# Reshaping a nanobody against a Chryseobacterium RNase A-like domain

The target is an RNase A-like domain-containing protein from an unclassified Chryseobacterium, and the binder is a nanobody (VHH). Every structure and outcome here is computed, with no assay behind it.

Target sequence: MATSVTPAPAEASTFTNEAVAESVIRSTIRSNRTAIKSWLKGSNSVDNLVLEYNGVNNIGRGIMRNTGIINELNNARIVLKSNGSGNYFILTAFPK

Starting nanobody: EVQLVESGGGLVQAGGSLRLSCVASGITDDSDYMAWYRQPPGNERDWVATISGDKIDYADSVKGRFTVSRDNAKNTLYLQMNSLEPEDTATYYCWDQFDFIWGQGTLVTVSS

A model of the two together, with the target as the first chain:
């Protein structure tokens, strides 16, 4: 952020490893139980559910497309998709 | 921490029945949102059924043959499988949606 004041470009990011990814996802799902329950009990055609993880420790890194700058990332976005039967799957998850 | 243990798998002839159990242990805040999945040999894990609050849903391939039930006093989810077919051969897994955890699986083999 502080290294660029122009529009933020797309960033490619990855978790440090699979274990970190799983831990972040589990924590995010547990912290959002009520929101997920409400969303699953709604219509099977509802939009995807976007969840935010906010942490203080490094969980991954990102590379800015326009500059190549590598950033250590502490936060993540997890997107859930309903399968229409009271279940969900992780559509995507990435550090940010 | 929640742990899930499936049991009840085995070898059965086509047309037979089995009942699988999934016992949940540890702290769980919402055992209402659980599912059964199965993984046929050499294939991806497929959804079988979900229990979500008071709602139960089934994959088309098992409707009318499989029944999910739950005993909340025992923290146990059941899958009653009737009219088994060789295509039902798979490792069956229990899934806890809100603890984001799988069981270790129980193998069901249906012979012709």
């Amino acid at each position: 952020m502080a290294t660029s004041v122009t529009p933020a470009p797309a960033e490619a990011s990855t978790f440090t490893n699979e274990a970190v990814a799983e831990s972040v996802i589990r924590s995010t799902i547990r912290s959002n139980r009520t929101a997920i329950k409400s969303w699953l009990k709604g219509s099977n055609s509802v939009d995807n559910l976007v969840l935010e993880y906010n942490g203080v420790n490094n969980i991954g890194r990102g590379i800015m497309r326009n500059t190549g700058i590598i950033n250590e990332l502490n936060n993540a976005r997890i997107v859930l998709k309903s399968n229409g039967s009271g279940n969900y799957f992780i559509l995507t998850a990435f550090p940010k | 921490e929640v742990q899930l243990v499936e049991s009840g798998g085995g070898l059965v002839q086509a047309g037979g029945s089995l009942r699988l159990s999934c016992v949940a242990s540890g702290i769980t805040d919402d055992s209402d949102y659980m599912a059964w999945y199965r993984q046929p040999p050499g294939n991806e894990r497929d959804w079988v059924a979900t229990i979500s609050g008071d709602k139960i849903d089934y994959a088309d391939s098992v409707k009318g043959r499989f029944t999910v039930s739950r005993d909340n006093a025992k923290n146990t989810l059941y899958l009653q499988m009737n009219s088994l077919e060789p295509e039902d051969t798979a490792t069956y897994y229990c899934w806890d949606q809100f603890d984001f955890i799988w069981g270790q699986g129980t193998l069901v083999t249906v012979s012709s």

Numbering is sequential along each chain, without antibody conventions. The starting design sits against a helical face of the target and the neighbouring loop. In CDR1, Asp29 and Asp30 form salt bridges with target Arg33 and Lys37, respectively. CDR3 supplies the rest: Gln97 meets the target loop at Asn87 and Tyr88, Phe98 and Phe100 lie against the helical face, and Asp99 pairs with target Arg33.

Each mutant carries substitutions in the nanobody and is compared with the parent sequence, meaning the best design up to that point.

## Mutant 1: Thr50His/Phe100Glu

Thr50, in CDR2, only grazes target Asn87, while Phe100 covers target Ile25, Arg26, Ile29 and Ile90. Set against the parent sequence, this mutant is a weaker predicted binder and is dropped. It has no reliable pose to inspect. A carboxylate on an isoleucine-rich patch would pay to shed its water, though the histidine may also contribute.

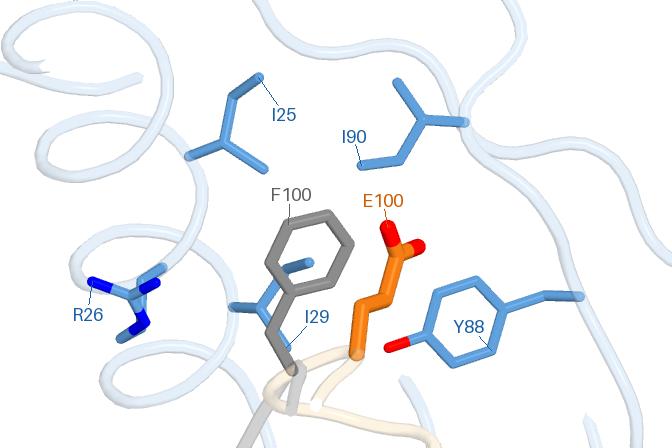
Phe100Glu near target Ile25, Arg26, Ile29, Tyr88 and Ile90, with the old side chain gray, the new one orange and target residues blue. These views use one predicted model apiece and draw its polar contacts as dashes; the text counts only contacts that most of the models share.

## Mutant 2: Phe98Leu/Phe100Leu

Phe98 rests on target Arg33, Ile36, Lys37 and Leu40, and Phe100 on the isoleucine patch. Swapping in both leucines leaves predicted binding about the same, so the parent sequence stays. Leu98 keeps target Ile36 and Lys37, while Leu100 keeps Arg26 and Ile29 and adds a backbone hydrogen bond to Arg26. Smaller hydrophobes seem tolerable, although opposing effects could be cancelling.

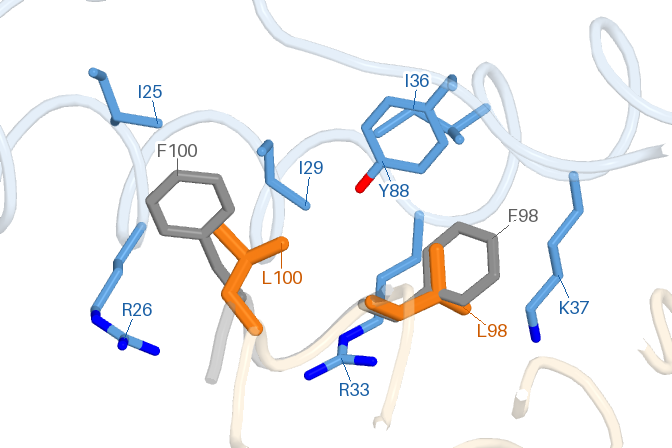
Phe98Leu/Phe100Leu among target Ile25, Arg26, Ile29, Arg33, Ile36 and Lys37.

## Mutant 3: Tyr33Leu/Ser52Tyr

Tyr33 in CDR1 and Ser52 in CDR2 each just brush target Gly86. The pair likely ties with the parent sequence on predicted binding and is not kept. Leu33 meets target Lys37 and Leu40, and Tyr52 reaches Lys41, Ser85 and Gly86. Meanwhile the nanobody's Phe100 loses target Ile25 and Ile90, which may offset those gains.

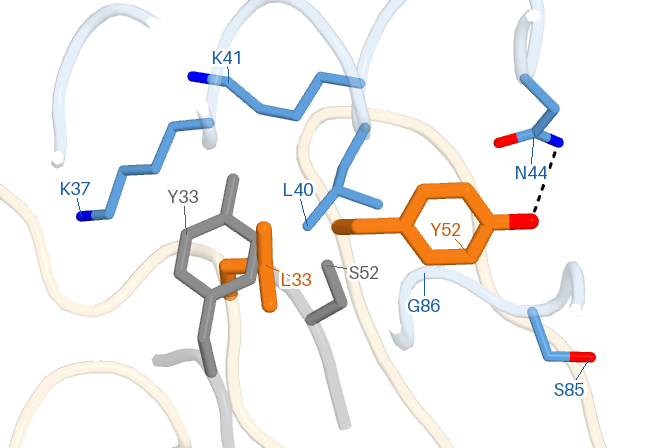
Tyr33Leu/Ser52Tyr beside target Lys37, Leu40, Lys41, Ser85 and Gly86.

## Mutant 4: Thr50Met/Phe98His

Thr50 sits at the edge of target Asn87, and Phe98 lies across the stretch from Arg33 to Leu40. With these substitutions, the target is expected to find the nanobody a looser partner, and they are discarded. The pose is uncertain. Histidine may be too polar for target Ile36 and Leu40, but both mutants that enlarge Thr50 have lost ground, so crowding there is also plausible.

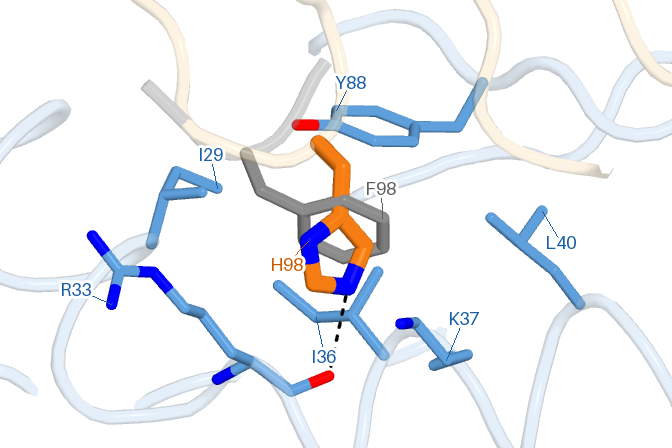
Phe98His facing target Arg33, Ile36, Lys37 and Leu40.

## Mutant 5: Asp57Tyr/Phe100Tyr

Asp57, in CDR2, has no lasting contact with the target, while Phe100 occupies the isoleucine patch. Relative to the parent sequence, the pair strengthens the predicted association and is carried forward. Tyr57 lies against target Ser85 and Gly86. Tyr100 keeps the phenylalanine's partners, adds target Tyr88 and makes a backbone hydrogen bond to Arg26. Both rings probably bury more surface, though their shares cannot be separated.

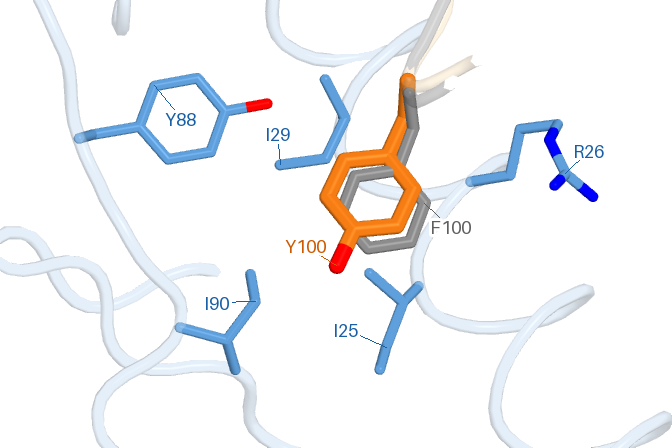
Phe100Tyr against target Ile25, Arg26, Ile29, Tyr88 and Ile90.

## Mutant 6: Trp95Asn/Gln97Trp

Trp95, in CDR3, skims target Asn87 and Tyr88. Gln97 hydrogen-bonds to the same loop at Gly86, Asn87 and Tyr88. This mutant is a far weaker predicted binder than the parent sequence and is set aside. No dependable pose emerges. An indole at 97 may be too bulky for the space, and removing the one at 95 may deprive CDR3 of support.

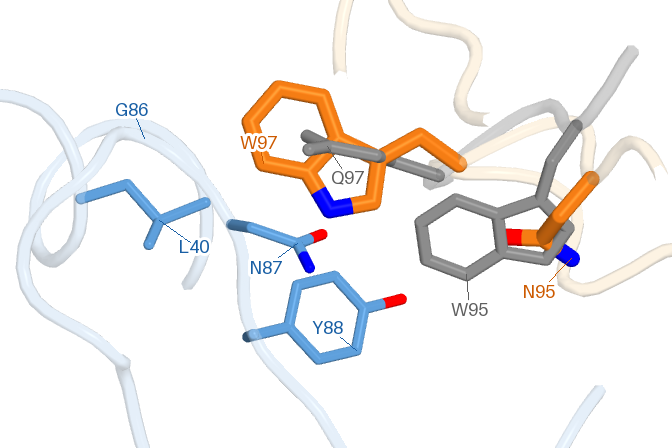
Trp95Asn/Gln97Trp near target Leu40, Gly86, Asn87 and Tyr88.

## Mutant 7: Tyr33Arg/Phe98Tyr

Tyr33 now leans on target Lys37, and Phe98 on Arg33, Ile36 and Lys37. Introducing the pair impairs predicted binding, so the parent sequence stands. The placement cannot be trusted, leaving only chemistry to go on. The new arginine could be repelled by the target's lysines, and a hydroxyl at 98 may lack room or a partner.

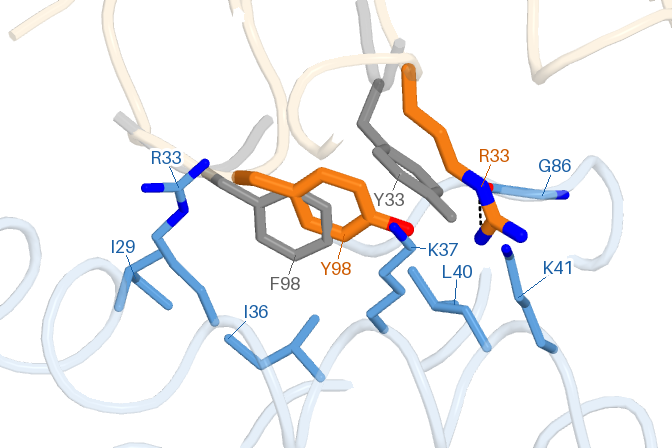
Tyr33Arg/Phe98Tyr beside target Arg33, Ile36, Lys37, Leu40 and Lys41.

## Mutant 8: Tyr33Phe/Asp99Glu

Tyr33 touches target Lys37, and Asp99 forms salt bridges with Arg30 and Arg33. Against the parent sequence, the mutant probably draws level on predicted binding and is not adopted. Phe33 adds target Lys41. Glu99 keeps the salt bridges and gains a backbone hydrogen bond to target Arg26, while the nanobody's Tyr100 loses its own. These conservative changes appear mostly to redistribute contacts.

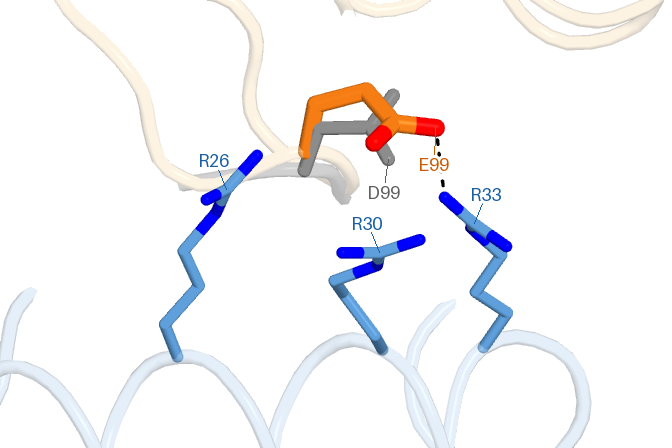
Asp99Glu with target Arg26, Arg30 and Arg33.

## Mutant 9: Phe98Leu/Asp99Glu

Phe98 contacts target Arg33, Ile36 and Lys37, and Asp99 bridges Arg30 and Arg33. With both replaced, the target is predicted to find a much tighter partner, and this becomes the parent sequence.

Leu98 keeps the same neighbours, while Glu99 extends its salt bridges to target Arg26 and takes over the backbone hydrogen bond from Tyr100. The nanobody's Tyr33, Trp47 and Thr50 gain target Leu40, Asn87 and Gly86, respectively, though Asp30 and Gln97 give up polar links. Each substitution appeared earlier in a tie, so context matters. Perhaps the smaller leucine lets CDR3 settle where the longer acid can reach further.

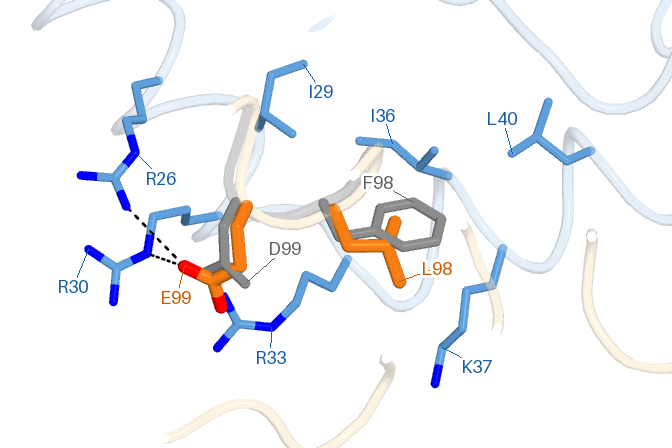
Phe98Leu/Asp99Glu along target Arg26, Arg30, Arg33, Ile36 and Lys37.

## Mutant 10: Tyr33Ile/Leu98Ile

Tyr33 rests on target Lys37 and Leu40, and Leu98 on Arg33, Ile36 and Lys37. The isoleucines weaken the predicted association relative to the parent sequence and are not retained. Both preserve those contacts, and the nanobody's Asp30 and Asp32 even gain salt bridges. However, Glu99 loses target Arg26 and Ser52 loses Gly86. Branching close to the backbone may shift the loops enough to explain this.

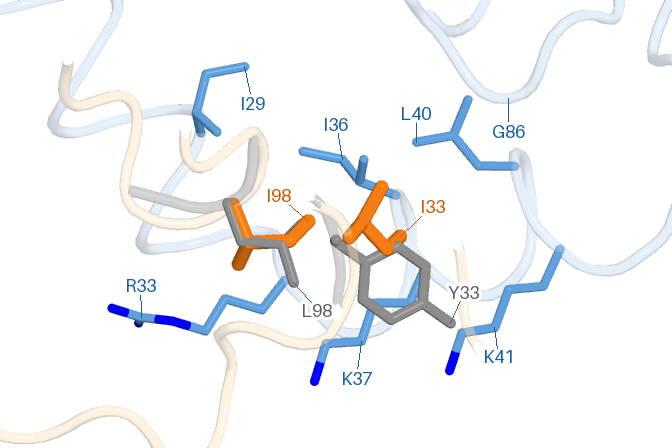
Tyr33Ile/Leu98Ile against target Arg33, Ile36, Lys37, Leu40 and Lys41.

## Mutant 11: Asp30Tyr/Ser52His

Asp30 forms a salt bridge with target Lys37, and Ser52 touches Gly86. The mutant is a roughly equivalent binder in the prediction, so the parent sequence is unchanged. Tyr30 makes no persistent contact, but the nanobody's Asp32 picks up target Lys37, which may compensate. His52 reaches target Leu40 and hydrogen-bonds to the Gly86 backbone, while Thr50 and Tyr57 lose their contact with that glycine.

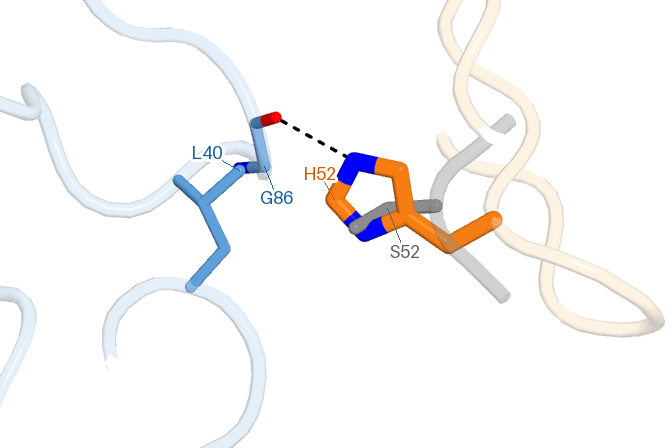
Ser52His beside target Leu40 and Gly86.

## Mutant 12: Glu99Trp/Tyr100Asp

Glu99 pairs with target Arg26, Arg30 and Arg33, and Tyr100 covers the isoleucine patch and Tyr88. Swapping in these residues severely impairs predicted binding, and the mutant is dropped. It yields no credible pose. The likely problem is reversed chemistry, with an aromatic ring where the arginines had a counter-charge and an acid facing nonpolar surface.

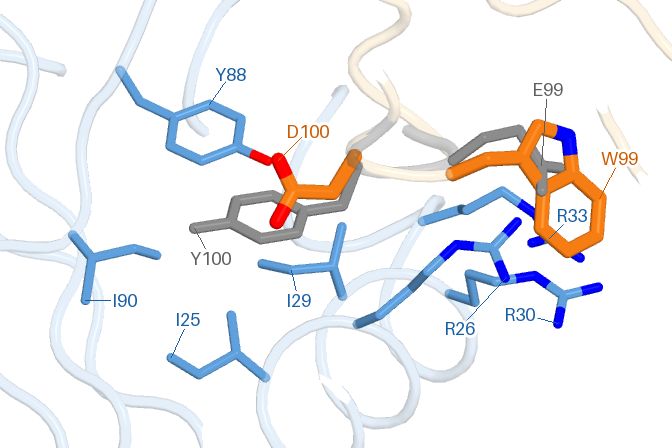
Glu99Trp/Tyr100Asp laid onto the parent sequence's pose, near target Ile25, Arg26, Ile29, Arg30, Arg33 and Ile90.

## Mutant 13: Tyr33Asp/Tyr57Asp

Tyr33 lies on target Lys37 and Leu40, and Tyr57 on Ser85 and Gly86. Against the parent sequence, the pair is predicted to lose heavily on binding and is discarded. Asp33 scarcely reaches target Lys37, and Asp57 scarcely reaches Ser85. The nanobody's Thr50 and Ser52 also lose target Gly86, and Tyr100 loses Tyr88. Even on this basic target, short acids apparently cannot replace the packing of the rings.

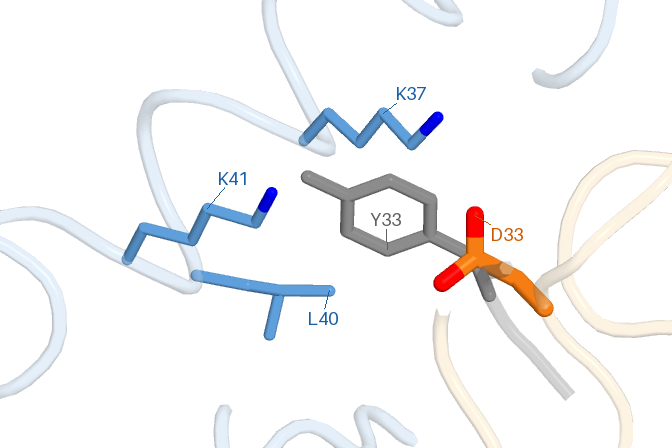
Tyr33Asp near target Lys37, Leu40 and Lys41.

## Mutant 14: Gly53Asp/Gln97Met

Gly53, in CDR2, makes no consistent contact, while Gln97 hydrogen-bonds to the target backbone at Gly86 and Tyr88. With these substitutions the target is expected to find a tighter partner, and the mutant becomes the parent sequence. Asp53 forms a salt bridge with target Lys41. Met97 lies along target Asn87 and Tyr88 and keeps the backbone hydrogen bond to Tyr88. The gain could come from the new charge pair, the flexible nonpolar chain, or both.

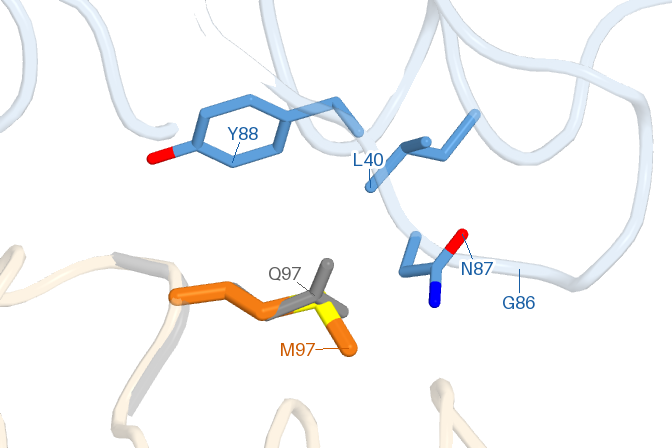
Gln97Met beside target Leu40, Gly86, Asn87 and Tyr88.

## Mutant 15: Ser52Asn/Met97Ile

Ser52 hydrogen-bonds to the backbone of target Gly86, and Met97 rests on Asn87 and Tyr88. The pair weakens the predicted association, so the parent sequence stays. Both new residues reproduce the old contacts, which therefore do not explain the loss. Nearby, Thr50 loses its hydrogen bond to target Asn87 and Trp95 comes off Tyr88. Since larger residues at 52 were tolerated earlier, the branched isoleucine is a reasonable suspect, though it is not isolated.

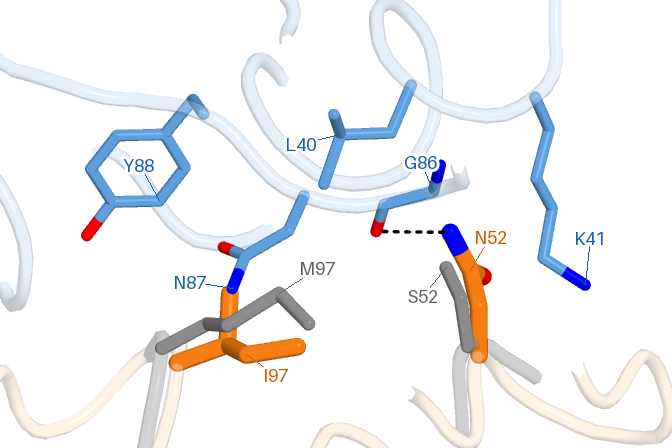
Ser52Asn/Met97Ile near target Gly86, Asn87 and Tyr88.

## Mutant 16: Trp95Arg/Tyr100Arg

Trp95 now sits against target Tyr88, and Tyr100 spans Ile25, Arg26, Ile29, Tyr88 and Ile90. Set against the parent sequence, this is a far weaker predicted binder and is not kept. Arg95 has no stable contact. Arg100 still meets the isoleucines, forms a salt bridge with target Glu22 and hydrogen-bonds to Tyr88. Those polar gains probably cannot repay the loss of both rings and the added positive charge near a basic surface.

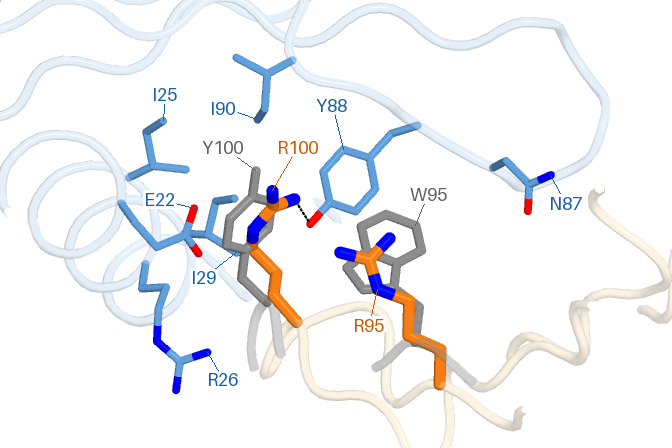
Trp95Arg/Tyr100Arg among target Glu22, Ile25, Ile29, Tyr88 and Ile90.

## The best design and what the target wants

The best design is mutant 14, which carries Gly53Asp/Asp57Tyr/Gln97Met/Phe98Leu/Asp99Glu/Phe100Tyr. Its interface is confidently modelled, and its predicted binding is far better than that of the starting design.

Final nanobody: EVQLVESGGGLVQAGGSLRLSCVASGITDDSDYMAWYRQPPGNERDWVATISDDKIYYADSVKGRFTVSRDNAKNTLYLQMNSLEPEDTATYYCWDMLEYIWGQGTLVTVSS

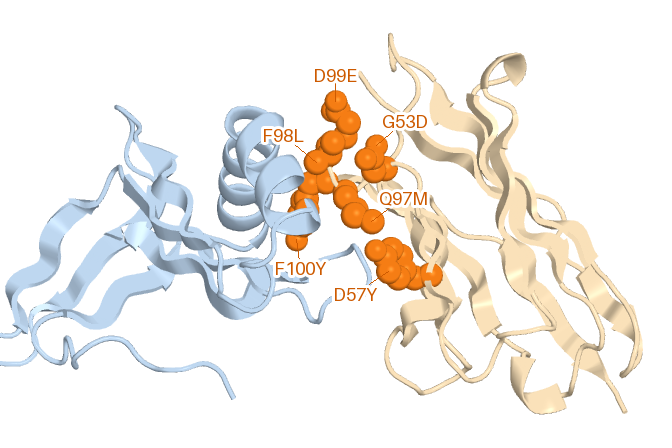
The final complex, with the target pale blue, the nanobody pale orange and the side chains that differ from the start as orange spheres.

Because substitutions came in pairs, the preferences at single positions are inferences. The predictions favor an interface carried by CDR3, with a tyrosine at 100 over target Ile25, Ile29, Tyr88 and Ile90. Beside it, they favor a glutamate at 99 among target Arg26, Arg30 and Arg33, together with a leucine at 98 against Ile36. Methionine at 97 and tryptophan at 95 suit the target loop around Tyr88.

Around that core, the predictions favor an aromatic residue at 33 on target Lys37 and Leu40, a tyrosine at 57 on Ser85 and Gly86, and an aspartate at 53 opposite Lys41. Threonine is best left at 50, while positions 30 and 52 look more forgiving.

They disfavor either charge at 33 or 100, losing the acid at 99 or the ring at 95, polar rings at 98, tryptophan at 97, and isoleucine at 33, 97 or 98. Acids appear useful where they meet a target arginine or lysine directly, provided the nonpolar patches between those charges stay covered.